Designing a minibinder against an Azospirillum HU protein

The site on this HU family DNA-binding protein from Azospirillum posed a problem of mixed chemistry. Nonpolar side chains on its helices and strands lay among glutamates, lysines and small polar groups, so a 91-residue binder had to cover greasy surface while accommodating its polar neighbors. Every structure and outcome here reflects a computer prediction of the interface, with nothing measured in a laboratory.

Target sequence: MSTRSKKDIVDAIAEKNGVTKKAAGESLDMVLGAIGAELKDGHDVQLHGFGNFTVKHTEQRPGRNPRTGETITVRAKTKVSFKQAKALLED

Starting binder: SSDSSSKEDRKKALKELEKILKRNAKFFSKKQREKFKENIEEMKNSSDSSVLDIIIAIGNLARVLRDNGGDEKDYEILKKLLVRIIRSSKQ

Structure prediction before any mutation:
């Protein structure tokens, strides 16, 4: 088992679509950029047949350090999670 | 609950890809045209076509047009179509 790199994904796109690796790489960047822009604006992204990206925002609030018992500020955070569509891994 | 409207947007996108490929055919090699045509037909005939596959196809067509000096208006149509498909898949 190995980790597939961006280059490996670009090569696969180029082969499937009959385009140069340069064009495939730029189109991948365009697609990822468009998805990222929606997520950055706070929108979930649902890609039928692939999966859903969900933006979660956790507000700042008081909490406690579990090791020391000290009162701390739990900072606001934004994160993105991904949940696959069932169809993604089925053939 | 309108999977049918999202599916209609995907069908319209694939028809637009076909039109743009056809009117810009001279900017593609014969192999590229056959690969794009085959890929588009496969996605048109599949009820389970992934949105990711569709937006990658849009991106590849757009980049080949831009790299080969194709119609700038068609390039802009493809960019708008990519964003529209991503936004409509939020259902």
């Amino acid at each position: 088992m190995s980790t597939r790199s961006k280059k490996d994904i670009v090569d696969a796109i180029a082969e499937k679509n009959g385009v140069t690796k340069k064009a495939a790489g730029e189109s991948l960047d365009m697609v990822l950029g468009a998805i990222g822009a929606e997520l950055k604006d706070g929108h979930d992204v649902q890609l039928h047949g692939f999966g859903n990206f969900t933006v979660k925002h956790t507000e700042q609030r008081p909490g406690r350090n579990p090791r020391t018992g000290e009162t701390i500020t739990v900072r606001a955070k934004t994160k993105v999670s991904f949940k696959q569509a069932k169809a993604l891994l089925e053939d | 609950s309108s999977d049918s409207s999202s599916k209609e947007d995907r069908k319209k996108a694939l028809k637009e890809l076909e039109k743009i490929l056809k009117r810009n055919a001279k900017f593609f090699s014969k192999k590229q045209r056959e690969k794009f045509k085959e890929n588009i037909e496969e996605m048109k005939n599949s009820s389970d076509s992934s949105v990711l596959d569709i937006i990658i196809a849009i991106g590849n067509l757009a980049r080949v047009l831009r790299d080969n000096g194709g119609d700038e208006k068609d390039y802009e149509i493809l960019k708008k179509l990519l964003v529209r498909i991503i936004r409509s898949s939020k259902q």

At the start, the binder's third helix ran across the site, with V51, L52, I55 and I56 against target L47, F50, V31 and I13, respectively. Its second helix met the target around N17, and its fourth reached target M30, A34 and E38. Each mutant was compared with the parent sequence, meaning the best design up to that point.

The first mutant, R87E+K90A, replaced two binder residues that formed salt bridges with target E38; K90 also rested against target H43. It was predicted to diminish binding sharply, and no reliable pose emerged. Removing both positive charges and placing an acid near E38 probably turned attraction into repulsion.

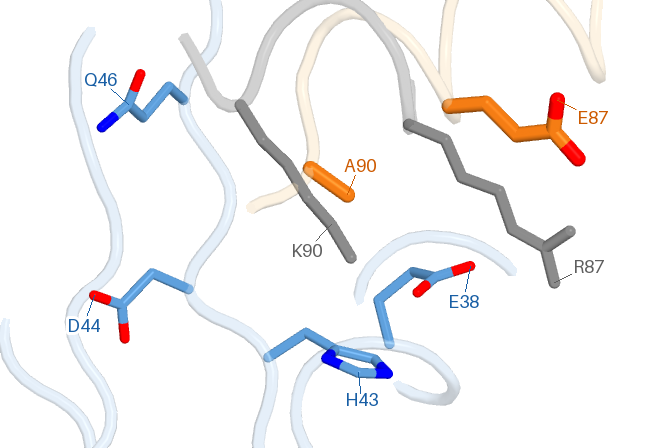
R87E+K90A near target E38, H43, D44 and Q46, with old side chains gray, new ones orange and target residues blue. Dashes in these pictures mark polar contacts in a single prediction; the text counts only contacts that most of the models share.

R10S+K90R shortened an arginine that leaned on target H48 and exchanged the lysine beside target E38 and H43. Computed binding went down, leaving the binder's placement uncertain. Position 90 kept its charge, so the lost H48 contact or arginine's different shape may have been responsible.

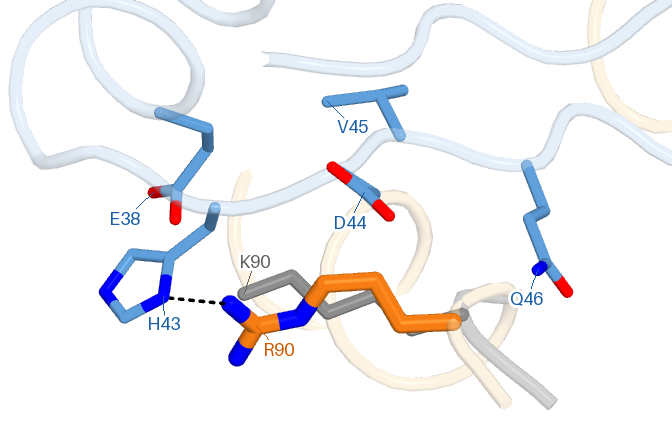
K90R with target E38, H43 and Q46.

In G59N+Y75F, the binder's glycine had grazed target S27 and M30, and its tyrosine had grazed M30. The modelled interaction got weaker and lacked a dependable pose. Asparagine may have crowded a close approach between helices, although the missing tyrosine hydroxyl could also have mattered.

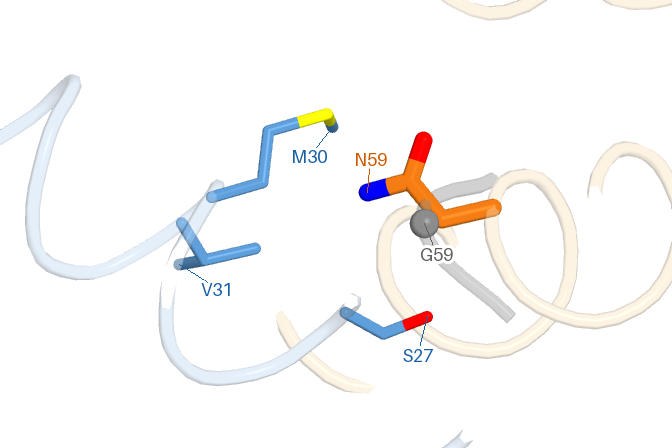
G59N opposite target S27, M30 and V31.

D67E lengthened a binder acid that sat close to the like charge of target E26. This was predicted to diminish binding, and the complex could not be placed with confidence. The longer side chain may have brought the negative charges closer.

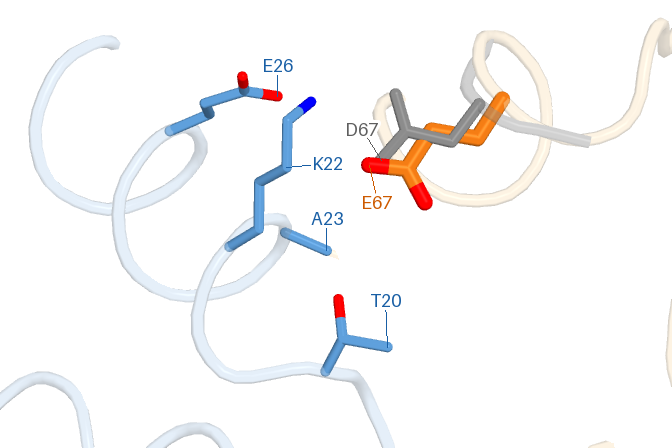
D67E near target K22, A23 and E26.

N39Q+V83A altered the binder asparagine hydrogen-bonded to target N17, along with a valine that had no consistent target contact. Computed binding went down steeply, with no trustworthy arrangement. An extra methylene could have misaligned the hydrogen bond, or the smaller alanine could have loosened the binder's own fold.

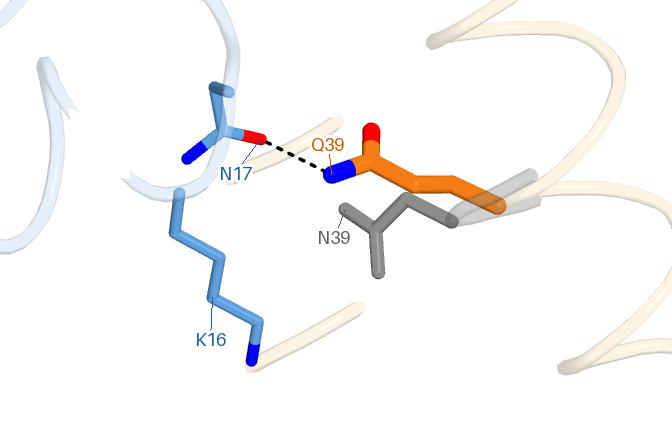
N39Q beside target K16 and N17.

D67G+R87T removed the binder's acid near target E26 and its arginine paired with target E38. The modelled interaction got much weaker, and its geometry was unresolved. Any relief of repulsion was presumably outweighed by the lost salt bridge or by glycine destabilizing the helix.

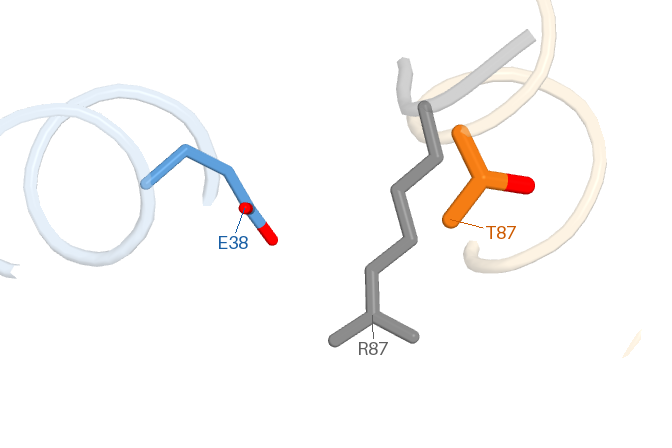
R87T next to target E38.

R63K+K90I changed an arginine lying across target A23, E26, S27 and M30, and the lysine at target E38 and H43. Together they were predicted to diminish binding, without a convincing pose. Isoleucine could not pair with E38, but the cost could not be assigned to either mutation.

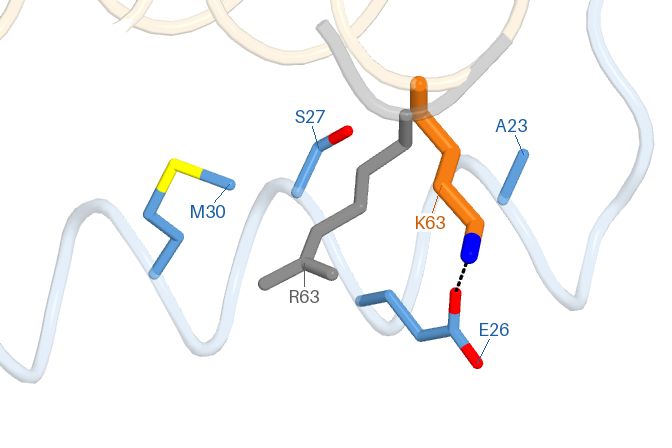
R63K facing target A23, E26, S27 and M30.

R87Y altered only the binder arginine bridging to target E38. Computed binding went down, and no pose was well supported. As a single mutation, it showed that R87 mattered in its own right, most likely through its charge.

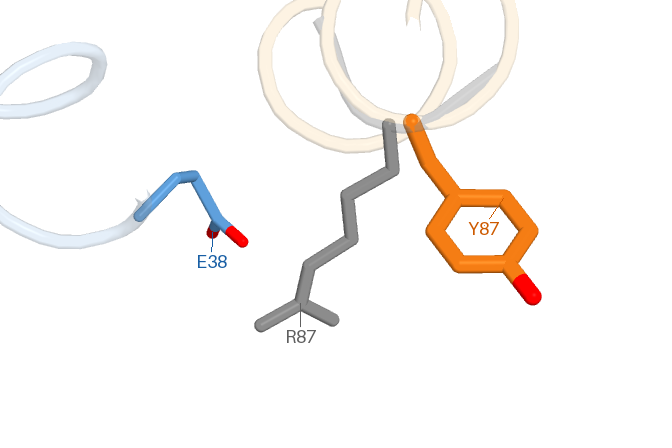
R87Y laid onto the parent's pose, beside target E38.

N39Q+N60Q lengthened two binder asparagines: N39 hydrogen-bonded to target N17, while N60 touched target N17 and V19 and hydrogen-bonded to target S27. The modelled interaction got far weaker, with no settled placement. Both mutants containing N39Q had now fared very poorly, which cast suspicion on it without isolating it.

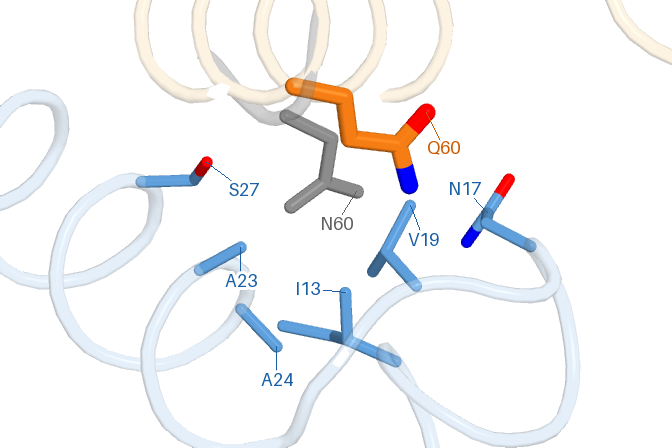
N60Q among target I13, N17, V19 and S27.

N60L+S89Q replaced that same N60, together with a serine hydrogen-bonded to the backbone of target Q46. The pair was predicted to boost binding and became the parent sequence. L60 nestled against target I13, N17, A24 and S27, and the backbones of binder L60 and I56 hydrogen-bonded to S27. Q89 rested on target Q46, while binder V64 lost target V19. Leucine plausibly suited this partly nonpolar hollow better than an amide, though Q89 may have contributed.

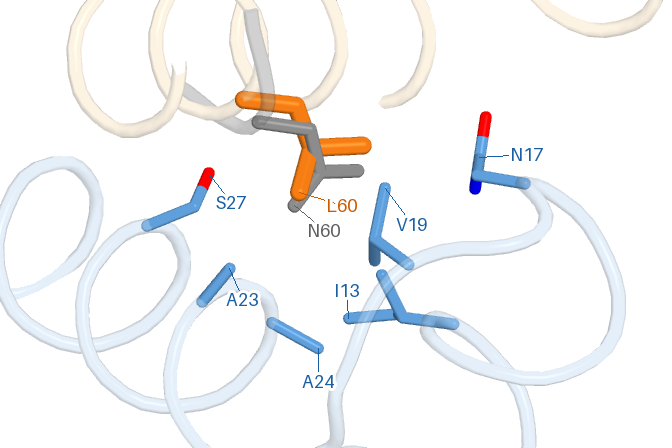
N60L among target I13, N17, A24 and S27.

R63H exchanged an arginine that, in this parent, lay against target E26 and S27 and formed a salt bridge with E26. Computed binding went up greatly, and the mutation was carried forward. H63 contacted target A23, E26 and M30, and binder V64 regained target V19. A compact ring apparently fitted this helix face well enough to outweigh the lost ion pair.

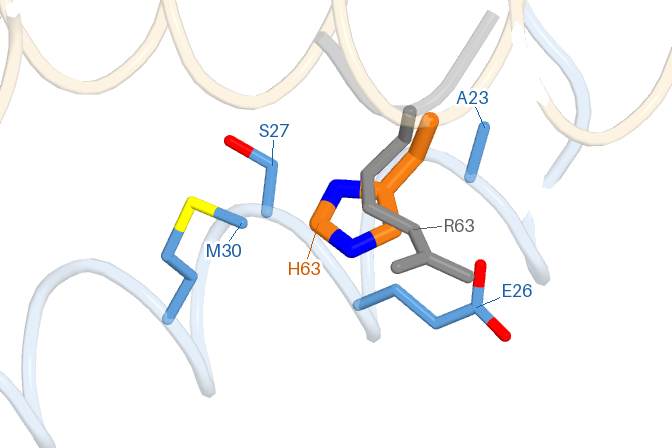
R63H against target A23, E26, S27 and M30.

K35R+S49A changed a lysine resting on target N17 and a loop serine that only brushed target H48. The modelled interaction stayed about as strong, so the parent was retained. R35 hydrogen-bonded to the backbone of target E15 and K16 and touched target N17 and G18, while A49 remained marginal. Such peripheral hydrogen bonds may have gained little over bonds to water.

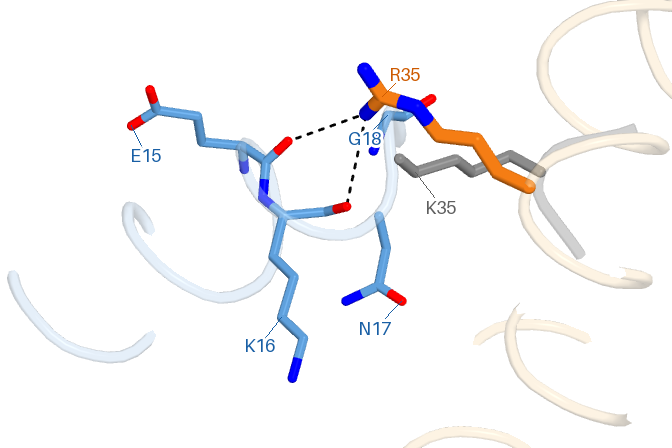
K35R alongside target E15, K16, N17 and G18.

S2L+G59A combined a binder position lacking stable target contact with the glycine that skimmed target S27 and M30. The modelled interaction got stronger, making this the new parent sequence. L2 still made no lasting contact, whereas A59 sat against target S27 and hydrogen-bonded to it through its backbone. Binder H63 also gained a hydrogen bond to S27, although binder F36 lost target V19, and binder I56 lost target L28 and its bond to S27. A methyl group may have filled a gap too tight for asparagine and steadied the helix, but it was never tested alone.

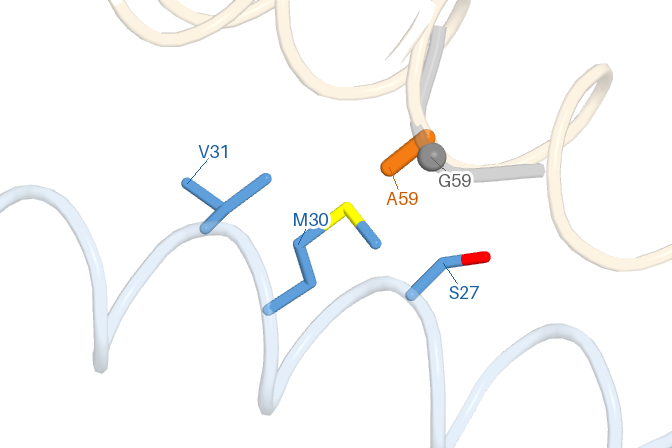
G59A opposite target S27, M30 and V31.

L82F+R87D replaced a leucine touching target M30 and the arginine paired with target E38. It was predicted to diminish binding. F82 spread over target M30, V31 and A34, but D87 put a negative charge beside E38. New hydrogen bonds from binder Q32, K35 and D48 came with the loss of K35's bond to target K16 and binder Y75's contact with M30. The charge reversal was the likelier cause, given the other results at position 87.

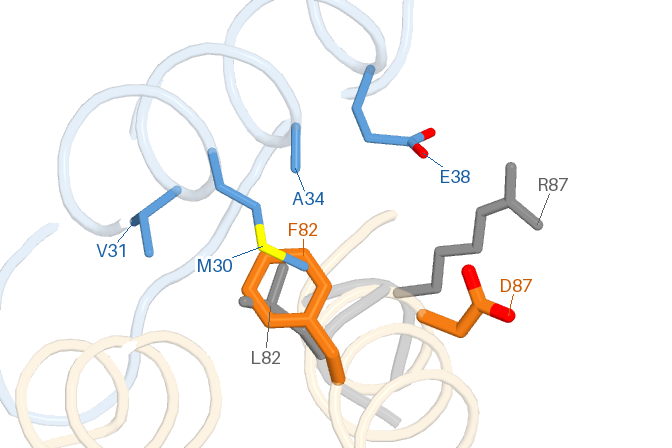
L82F+R87D with target M30, V31, A34 and E38.

K35R was then made alone, on a lysine that now touched target N17 and hydrogen-bonded to the backbone of target K16. Computed binding was essentially unchanged, and the parent stood. R35 contacted target N17 and G18 without that hydrogen bond, while binder N39 lost its bond to N17 and binder I56 lost target I13. These contact changes did not explain the even result.

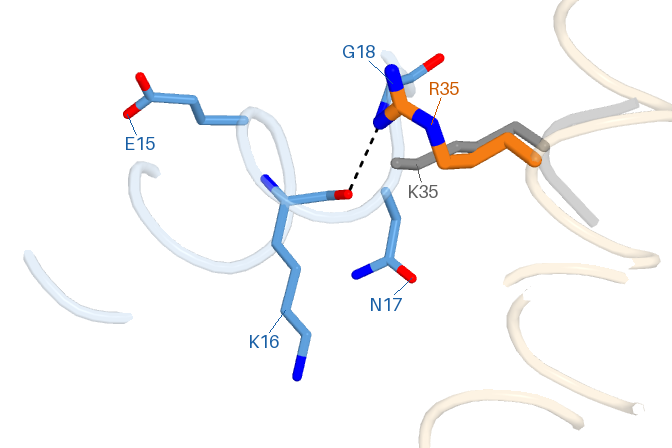
K35R near target K16, N17 and G18.

L61V+L82I altered one leucine with no regular target contact and another lying on target M30. The modelled interaction held roughly level, and neither mutation was kept. I82 still touched M30, binder F36 regained target V19, and binder I56 traded target I13 for L28. The similar nonpolar side chains seemed largely interchangeable.

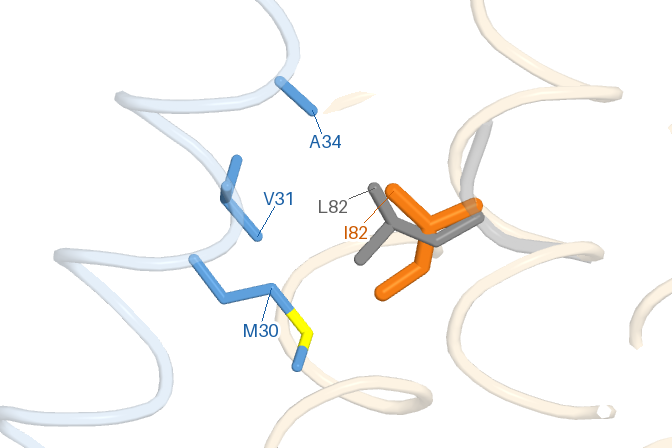
L82I beside target M30, V31 and A34.

The best design overall carried S2L+G59A+N60L+R63H+S89Q. It had a confidently modelled interface and was predicted to bind far more strongly than the starting binder.

Final binder: SLDSSSKEDRKKALKELEKILKRNAKFFSKKQREKFKENIEEMKNSSDSSVLDIIIAIALLAHVLRDNGGDEKDYEILKKLLVRIIRSQKQ

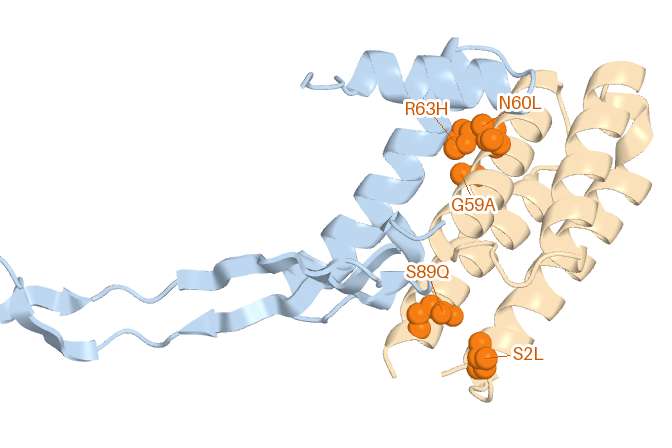
The final complex, with the target pale blue, the binder pale orange and side chains that differ from the start as orange spheres.

For this target, the predictions favored a largely nonpolar third helix, with binder V51, L52, I55 and I56 covering target L47, F50, V31 and I13, although those positions were never varied. Around target S27 they favored close-fitting side chains: alanine at binder position 59, leucine at 60 and histidine at 63. Only the histidine was tested alone, and it gave the largest predicted gain. On the fourth helix they favored an aliphatic residue at 82 against target M30 and arginine at 87 opposite target E38; every mutant lacking that arginine fared worse. Binder N39 and K90, hydrogen-bonded to target N17 and H43 in the final model, also looked worth keeping, though that evidence came from double mutants. Position 35 tolerated lysine or arginine.

The predictions argued against acids facing target E38 and against lengthening binder D67, which ended up paired with target K22 but still close to E26. Less firmly, they disfavored asparagine at binder position 59 and glutamine at 39 or 60. Extra peripheral hydrogen bonds alone were a poor guide to computed binding.